Mutating a nanobody against a bacterial MPN domain protein

The surface this nanobody covers on its target, a bacterial MPN domain-containing protein, consists of two helical stretches with a strand and loops nearby. It is rich in glutamate, lysine and arginine, with a few hydrophobic side chains among them. All structures and binding effects described here are computed, and none has been measured.

Target sequence: MKIRKRDIEEIFAQGEIEAPIEACGYLGGKNGVIKKIFPMRNVDESKDHFSLDPAEQFKVMREARIEGFDILGVYHTHPNSPARPSEEDIKLAYDADKIYVIASLEGGKREAKVFKILEGAVKEEFLEIEQ

Starting nanobody: QVQLVESGGGLVQAGGSLRLSCAASRRNAYIATLAWFRQAPGKEREFVAKIRVSDDSTTYGDSVKGRFTISRDKGKNTVYLQMDSLKPEDTAVYYCAARAKVITPTGGLWRIYWGQGTQVTVSS

In silico complex, binder last:
Amino acid sequence: MKIRKRDIEEIFAQGEIEAPIEACGYLGGKNGVIKKIFPMRNVDESKDHFSLDPAEQFKVMREARIEGFDILGVYHTHPNSPARPSEEDIKLAYDADKIYVIASLEGGKREAKVFKILEGAVKEEFLEIEQ
Amino acid sequence: QVQLVESGGGLVQAGGSLRLSCAASRRNAYIATLAWFRQAPGKEREFVAKIRVSDDSTTYGDSVKGRFTISRDKGKNTVYLQMDSLKPEDTAVYYCAARAKVITPTGGLWRIYWGQGTQVTVSS
């Protein structure tokens, strides 16, 4: 899975701007390359879980289609926890073909990882950051 | 859309003060949060401070807490960063940022907008 440095930096900046609330959004792209992030509102306004607004999900999916991107997956930030899925993240994952990017800001340190999650099984995949 | 223009940077001696300003102009956008970031040469961009427009609540990065104060002018979409007790380690380009919901032909979408930056140099 590939992402541009400027796009991962935008995810971290969103997380910093929205902390202590978990920031979230969709990942747009093709063929294992993230080409655009779509920042979205965490309707839970929570520090340790997130939910998306269905109306916003539809708008983002439409925008991605117009721009020629697939929705590759979802990202969210952990303001005060590691870059790994929580038990709730695992429980709510239902699509094995989607990726889950988790960006941690724990201790003021930036770390991001990508996962696939199916039926409680978590697989960390390689996230290549391109310049 | 949103345009951000920083001003007030310059050269100052350690222990001194500077006040940065960021004028935000917008068209078909709602600004929810205004923030300052900084980037020193060879380092990653660092969060400095933010202010939420709805209630003026503020948050600071650990390295500047107690020395820097973020504020805004209601009605003008101008944000300020008062920087006191400056240290050589505060030398960086300072960027204004805005989290905004932007009205587009496909509906409203969230984006982060960035200014061009203003240089702050703190000499010993």

Numbering runs sequentially along each chain and follows no antibody scheme. At the start, the binder's Thr33, Phe37, Lys50, Arg99 and Ile112 surround the target's Ile17, while Thr106 and Leu109 in CDR3 reach the target's Glu63 on the other helix. Each mutant is made from, and compared with, the best design so far, called the template. All mutations are in the binder.

1. Q: Could you tell me whether T33K with L109W is predicted to weaken or strengthen the binder's grip? A: It greatly weakens the predicted grip. In the template, Thr33 in CDR1 rests on the target's Ile17, and Leu109 on the target's Glu63. The mutant cannot be placed reliably, so its contacts are unknown. Either the added charge or the added bulk could be responsible, and neither mutation is kept.

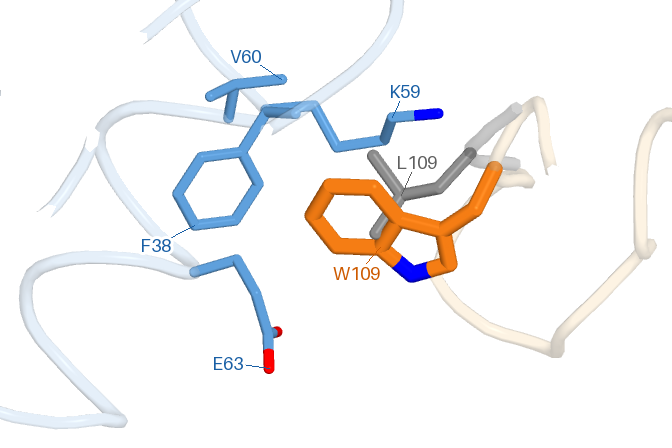
L109W is shown near the target's Phe38, Lys59, Val60 and Glu63, with the old side chain gray, the new one orange and target residues blue. Dashes in these pictures mark polar contacts in a single prediction; only those that persist from model to model count as bonds in the text.

2. Q: Is the target expected to be bound less tightly after G108S and L109I? A: Yes, less tightly in the model. Serine at 108 only grazes the target's Lys59, as glycine does. Isoleucine at 109 gives up leucine's packing on the target's Glu63 for a faint touch on Val60. That loss may explain the decline, though this pair cannot separate the two mutations. The template stays.

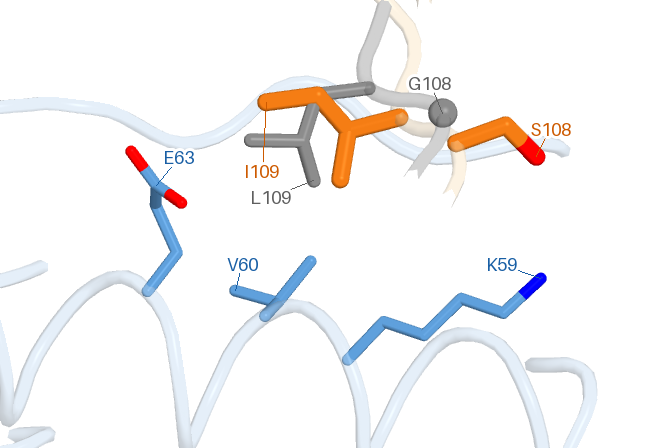
G108S and L109I are shown with the target's Lys59, Val60 and Glu63.

3. Q: W110R would impair predicted recognition of the target. True? A: True, predicted recognition is severely impaired. The binder's Trp110, in CDR3, lies against the target's Pro39 and Met40, and with arginine there the model finds no dependable binding position. A flexible, charged side chain is probably a poor substitute for a broad ring on these nonpolar residues. Tryptophan stays.

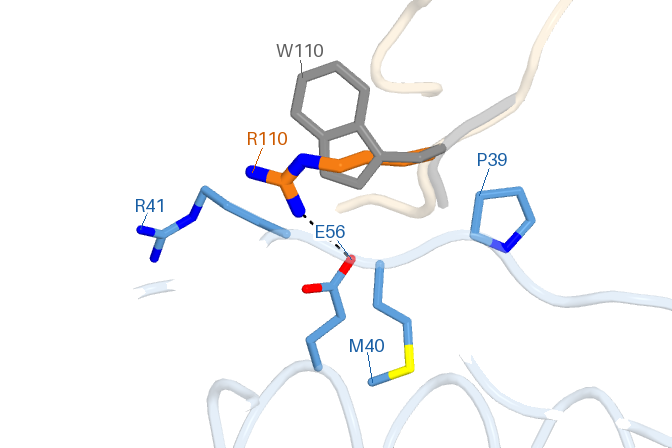
W110R is shown with the target's Pro39, Met40, Arg41 and Glu56.

4. Q: Is it true that T106G with I112T would leave predicted binding unaffected? A: No, predicted binding drops sharply. The template's Thr106 packs against the target's Glu63 and hydrogen-bonds to it, while Ile112 touches the target's Gln14 and Ile17. The mutations trim side chains that face both helices, and the mutant's position is too uncertain to show which matters more. Both are discarded.

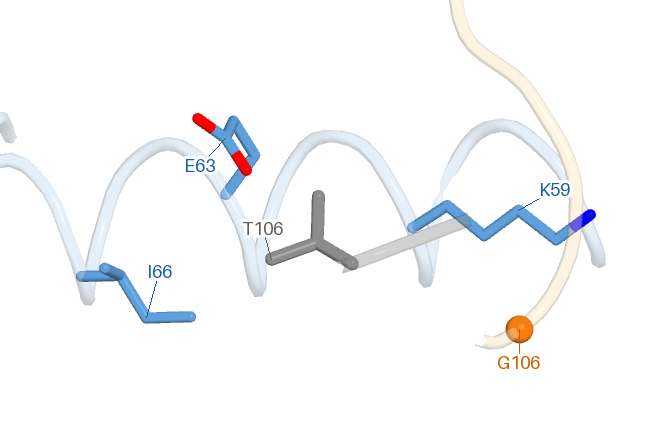
T106G is shown with the target's Lys59, Glu63 and Ile66, the mutant being laid onto the template's pose.

5. Q: Do P105R and T106V together weaken or strengthen the modelled grip? A: They greatly strengthen it in the model. Pro105 has no lasting contact, whereas arginine forms a salt bridge with the target's Glu63 and lies along Ile66. Valine at 106 gives up threonine's hydrogen bond but packs against the target's Lys59, Arg62 and Glu63. Charge pairing and wider nonpolar contact plausibly outweigh that lost bond and the binder's Trp110 slipping off the target's Pro39 and Met40. The credit belongs to the pair, and this mutant becomes the template.

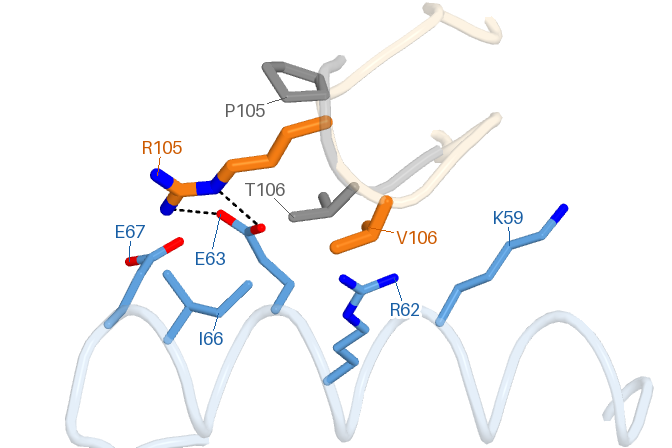
P105R and T106V are shown with the target's Lys59, Arg62, Glu63, Ile66 and Glu67.

6. Q: Will the target be bound less tightly in the model after T33Y? A: Yes, the prediction is for much looser binding. Tyrosine keeps threonine's contact with the target's Ile17 and adds Glu18, but its neighbours shift. The binder's Lys50 loses its hydrogen bond to the target's Glu16 backbone, and the binder's Arg99 stops packing on Ile17 and Glu18, bonding to the target's Met40 backbone instead. The ring seems to crowd this template's existing contacts, and it is not kept.

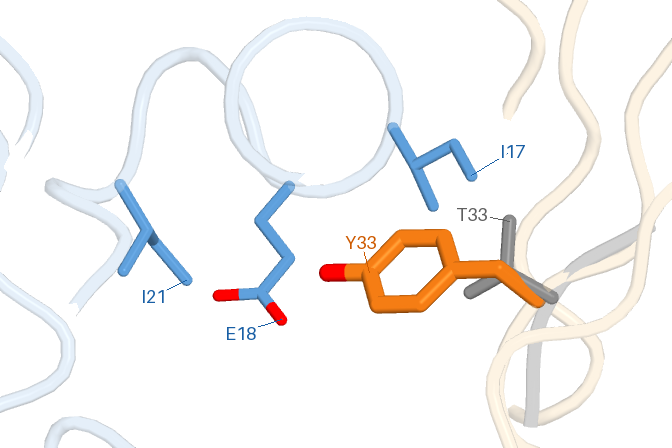
T33Y is shown with the target's Ile17, Glu18 and Ile21.

7. Q: L109I alone would impair computed recognition. True? A: True, computed recognition is impaired. Leucine now touches the target's Lys59 and Glu63, while isoleucine touches Lys59 and Val60. The two are the same size, but isoleucine branches closer to the backbone, which may keep it from reaching Glu63, as in mutant 2. Leucine stays.

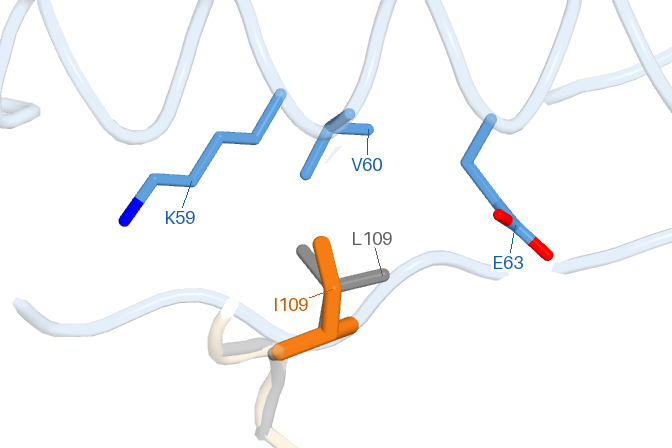
L109I is shown with the target's Lys59, Val60 and Glu63.

8. Q: Would T33Y with W110R leave predicted binding unaffected? A: No, predicted binding falls steeply. Tyr33 still touches the target's Ile17, but the binder's Lys50 again loses its bond to the target's Glu16. At 110, tryptophan rests on the target's Arg41. Arginine also reaches the target's Pro39 and Met40 and forms a salt bridge with Glu56, but it puts a positive charge beside Arg41. Each mutation has already fared badly alone, so both may contribute. The template is unchanged.

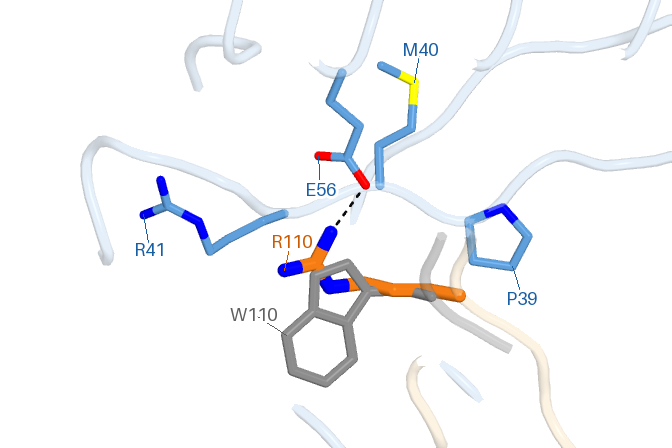
W110R is shown with the target's Pro39, Met40, Arg41 and Glu56.

9. Q: Could you tell me whether V106W weakens or strengthens the expected grip? A: It weakens the expected grip considerably. Valine fits against the target's Lys59, Arg62 and Glu63. Tryptophan keeps only Arg62 of these and moves onto the target's Ile66, which the binder's Arg105 then no longer touches. The ring appears too large for valine's place and competes with its neighbour. Valine stays.

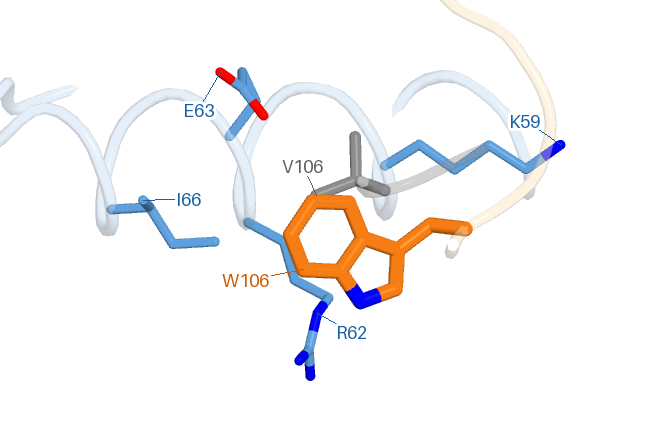
V106W is shown with the target's Lys59, Arg62, Glu63 and Ile66.

10. Q: Is the target predicted to be bound less tightly after T33Y and G108P? A: No, about equally tightly in the model. Tyr33 adds contact with the target's Glu18 and disturbs the binder's Lys50 and Arg99 as in mutant 6. Proline at 108 packs against the target's Lys59, which glycine hardly reaches, and the binder's Ile112 picks up the target's Glu10. Since T33Y alone is costly on this template, proline seems to compensate. The tie leaves the template in place.

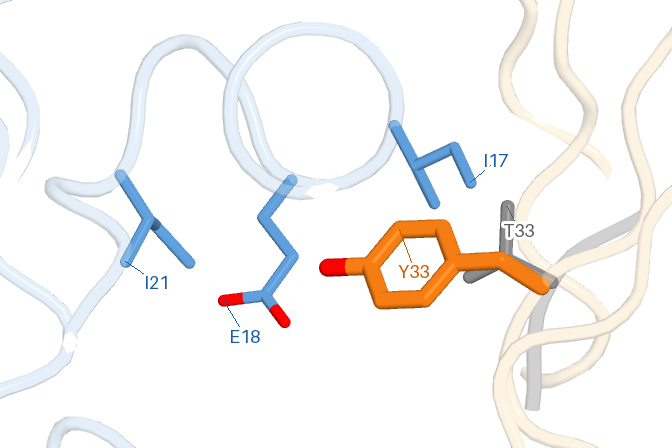
T33Y is shown with the target's Ile17, Glu18 and Ile21.

11. Q: G108P alone would impair modelled recognition. True? A: Not true; modelled recognition improves. Proline turns a glancing contact with the target's Lys59 into proper packing, with no other contact changing. Its ring offers a nonpolar surface for the lysine's hydrocarbon stem and may also stiffen CDR3 in a useful shape. This mutant becomes the template.

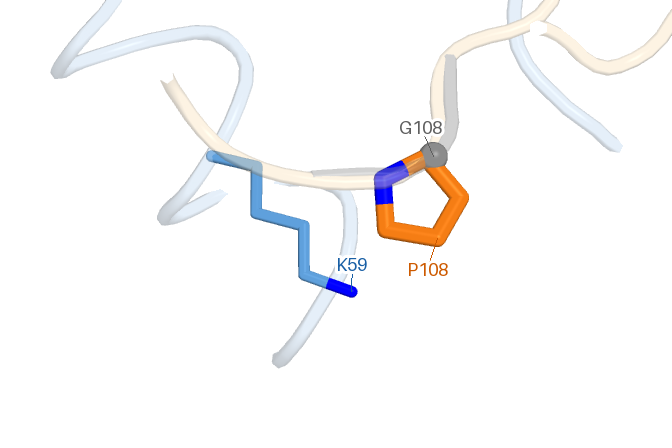
G108P is shown with the target's Lys59.

12. Q: Is it true that T33Y with R99L would leave predicted binding unaffected? A: Yes, predicted binding is essentially unaffected. Tyr33 and Leu99 both touch the target's Ile17 and Glu18, but Arg99's salt bridge with Glu18 is gone. The binder's Lys50 loses its bond to the target's Glu16, and its Ile112 leaves Ile17. In exchange, the binder's Ala35 reaches Ile17 and its Trp110 reaches the target's Pro39. A shorter residue at 99 may make room for tyrosine, although the template also differs from that of mutant 6. Neither mutation is adopted.

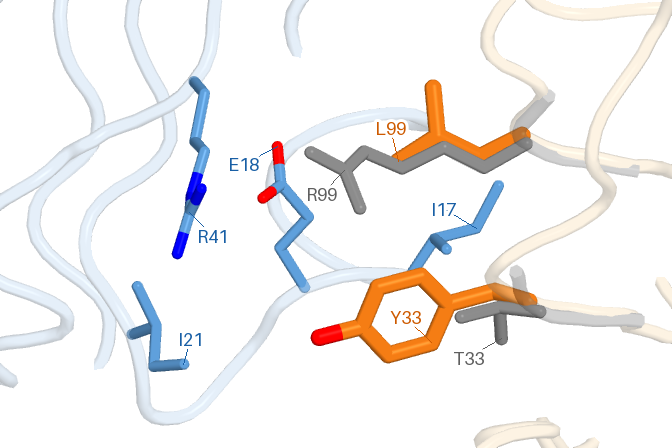
T33Y and R99L are shown with the target's Ile17, Glu18, Ile21 and Arg41.

13. Q: On the present template, does W110R weaken or strengthen the computed grip? A: It greatly weakens the computed grip. Tryptophan here covers the target's Met40 and Arg41. Arginine loses Met40 and sits close to the like charge of Arg41. A salt bridge to the target's Glu56, and a new bond from the binder's Arg99 to the Met40 backbone, apparently cannot make up for this. Tryptophan stays.

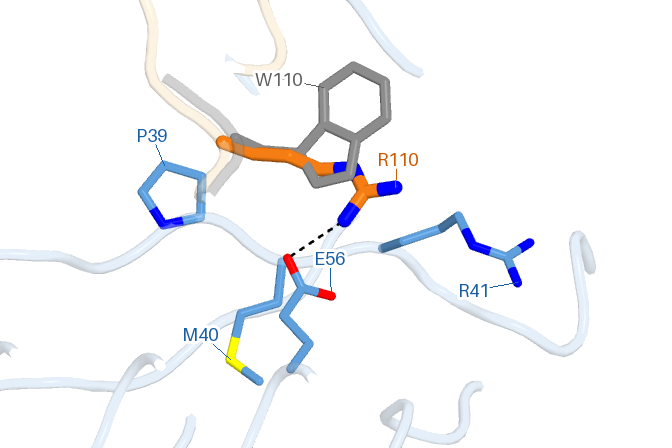
W110R is shown with the target's Pro39, Met40, Arg41 and Glu56.

14. Q: Is the target expected to be bound less tightly after W110Y? A: Yes, far less tightly in the model. Tyrosine keeps the contact with the target's Arg41 but loses Met40, while the binder's Arg111 gains a salt bridge with the target's Glu63. Tyrosine is uncharged, so repulsion cannot explain every setback at 110. Tryptophan's larger double ring probably matters in itself, and it is retained.

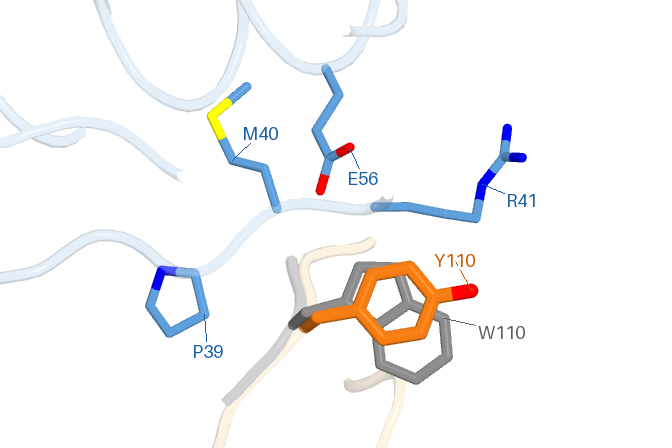
W110Y is shown with the target's Pro39, Met40, Arg41 and Glu56.

15. Q: With Pro108 in place, T33Y and W110R would impair predicted recognition. True? A: True, predicted recognition is badly impaired. Tyr33 adds the target's Glu18 and the binder's Ala35 reaches Ile17, but the binder's Lys50 loses its bond to Glu16. The new arginine keeps both of tryptophan's partners, the target's Met40 and Arg41, and pairs with Glu56, yet still brings like charges together. Touching the same residues seems insufficient without the right chemistry. Neither mutation is kept.

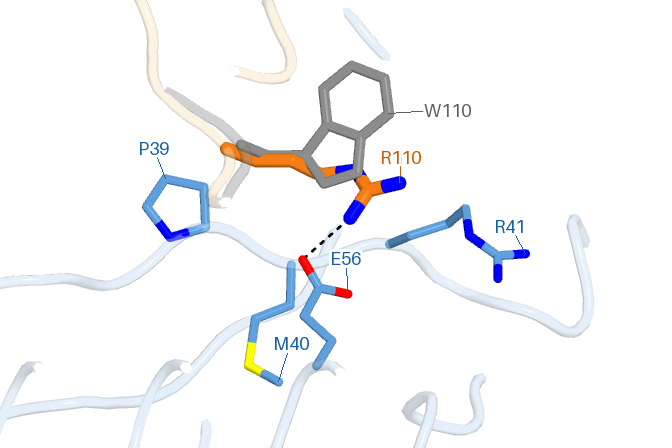
W110R is shown with the target's Pro39, Met40, Arg41 and Glu56.

16. Q: Is it true that R99L alone would leave modelled binding unaffected? A: Yes, modelled binding is essentially the same. Leucine preserves arginine's packing on the target's Ile17 and Glu18 without the salt bridge, and the binder's Trp110 shifts from the target's Arg41 toward Pro39. This suggests that the salt bridge contributes little overall. With no clear gain, the template keeps arginine.

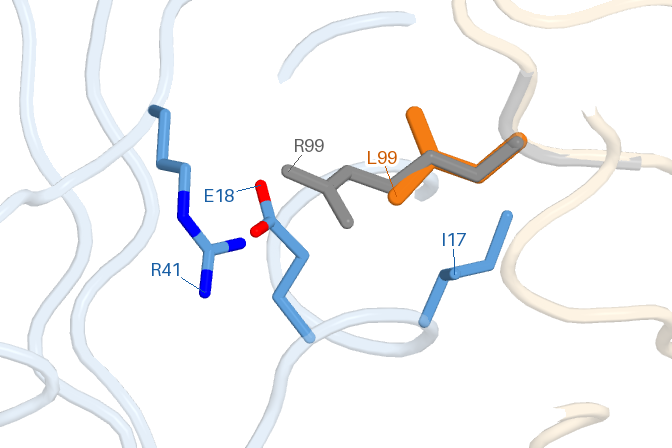
R99L is shown with the target's Ile17, Glu18 and Arg41.

17. Q: Could you tell me whether V106I is predicted to weaken or strengthen the grip? A: It strongly weakens the predicted grip. Isoleucine touches the same target residues as valine: Lys59, Arg62 and Glu63. However, the binder's Arg105 loses both its salt bridge with Glu63 and its contact with Ile66, and the binder's Arg111 pairs with Glu63 instead. One extra carbon seems enough to dislodge the neighbour, so valine stays.

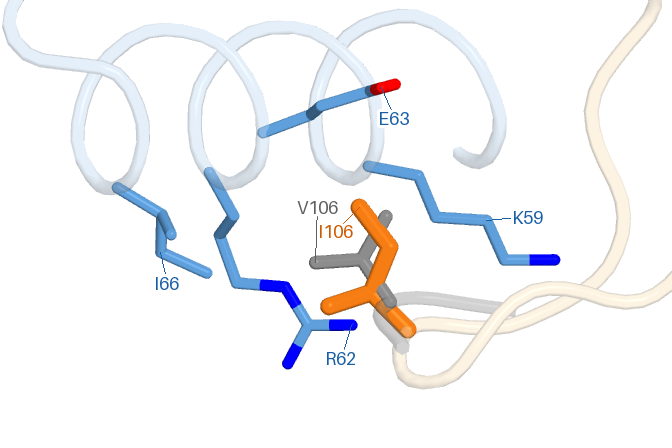
V106I is shown with the target's Lys59, Arg62, Glu63 and Ile66.

The best design overall is mutant 11, which carries P105R, T106V and G108P. It is predicted to bind far better than the starting nanobody, and its interface is modelled with confidence.

Final nanobody: QVQLVESGGGLVQAGGSLRLSCAASRRNAYIATLAWFRQAPGKEREFVAKIRVSDDSTTYGDSVKGRFTISRDKGKNTVYLQMDSLKPEDTAVYYCAARAKVITRVGPLWRIYWGQGTQVTVSS

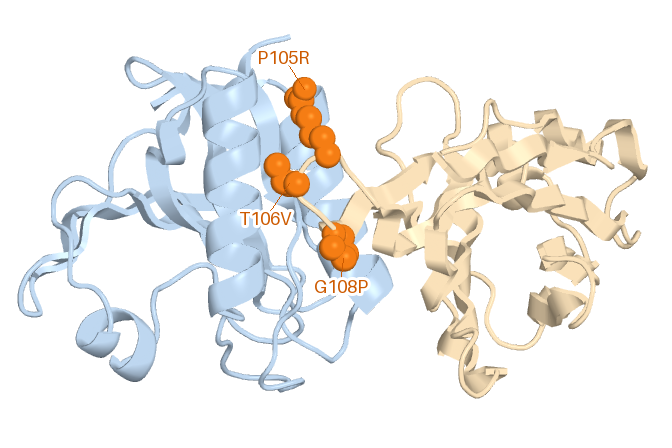
The whole final complex is shown with the target pale blue, the binder pale orange and the side chains that differ from the start as orange spheres.

What does this target want from a binder? Along its helix bearing Lys59, Arg62, Glu63 and Ile66, the predictions favor a closely fitted CDR3. That means arginine at 105 to pair with Glu63, together with a compact valine at 106, followed by proline at 108 against Lys59 and leucine at 109 reaching Glu63. Beside the target's Met40 and Arg41, they favor tryptophan at 110.

Around the target's Ile17, the favored design keeps a small Thr33, nonpolar Phe37 and Ile112, and Lys50 bonding to the target's backbone, while position 99 accepts arginine or leucine. The binder's framework residues Phe47 and Trp114 also lie on this helix, and its Glu44 and Arg45 meet the target's Arg110. These framework contacts, like those of Phe37 and Lys50, are not tested by mutation.

The predictions argue against anything larger than valine at 106, isoleucine at 109, and arginine or tyrosine at 110. Tyrosine at 33 at best breaks even in combination. Above all, they favor side chains that add contact without displacing their neighbours, since a new salt bridge or a bigger ring often accompanies weaker predicted binding.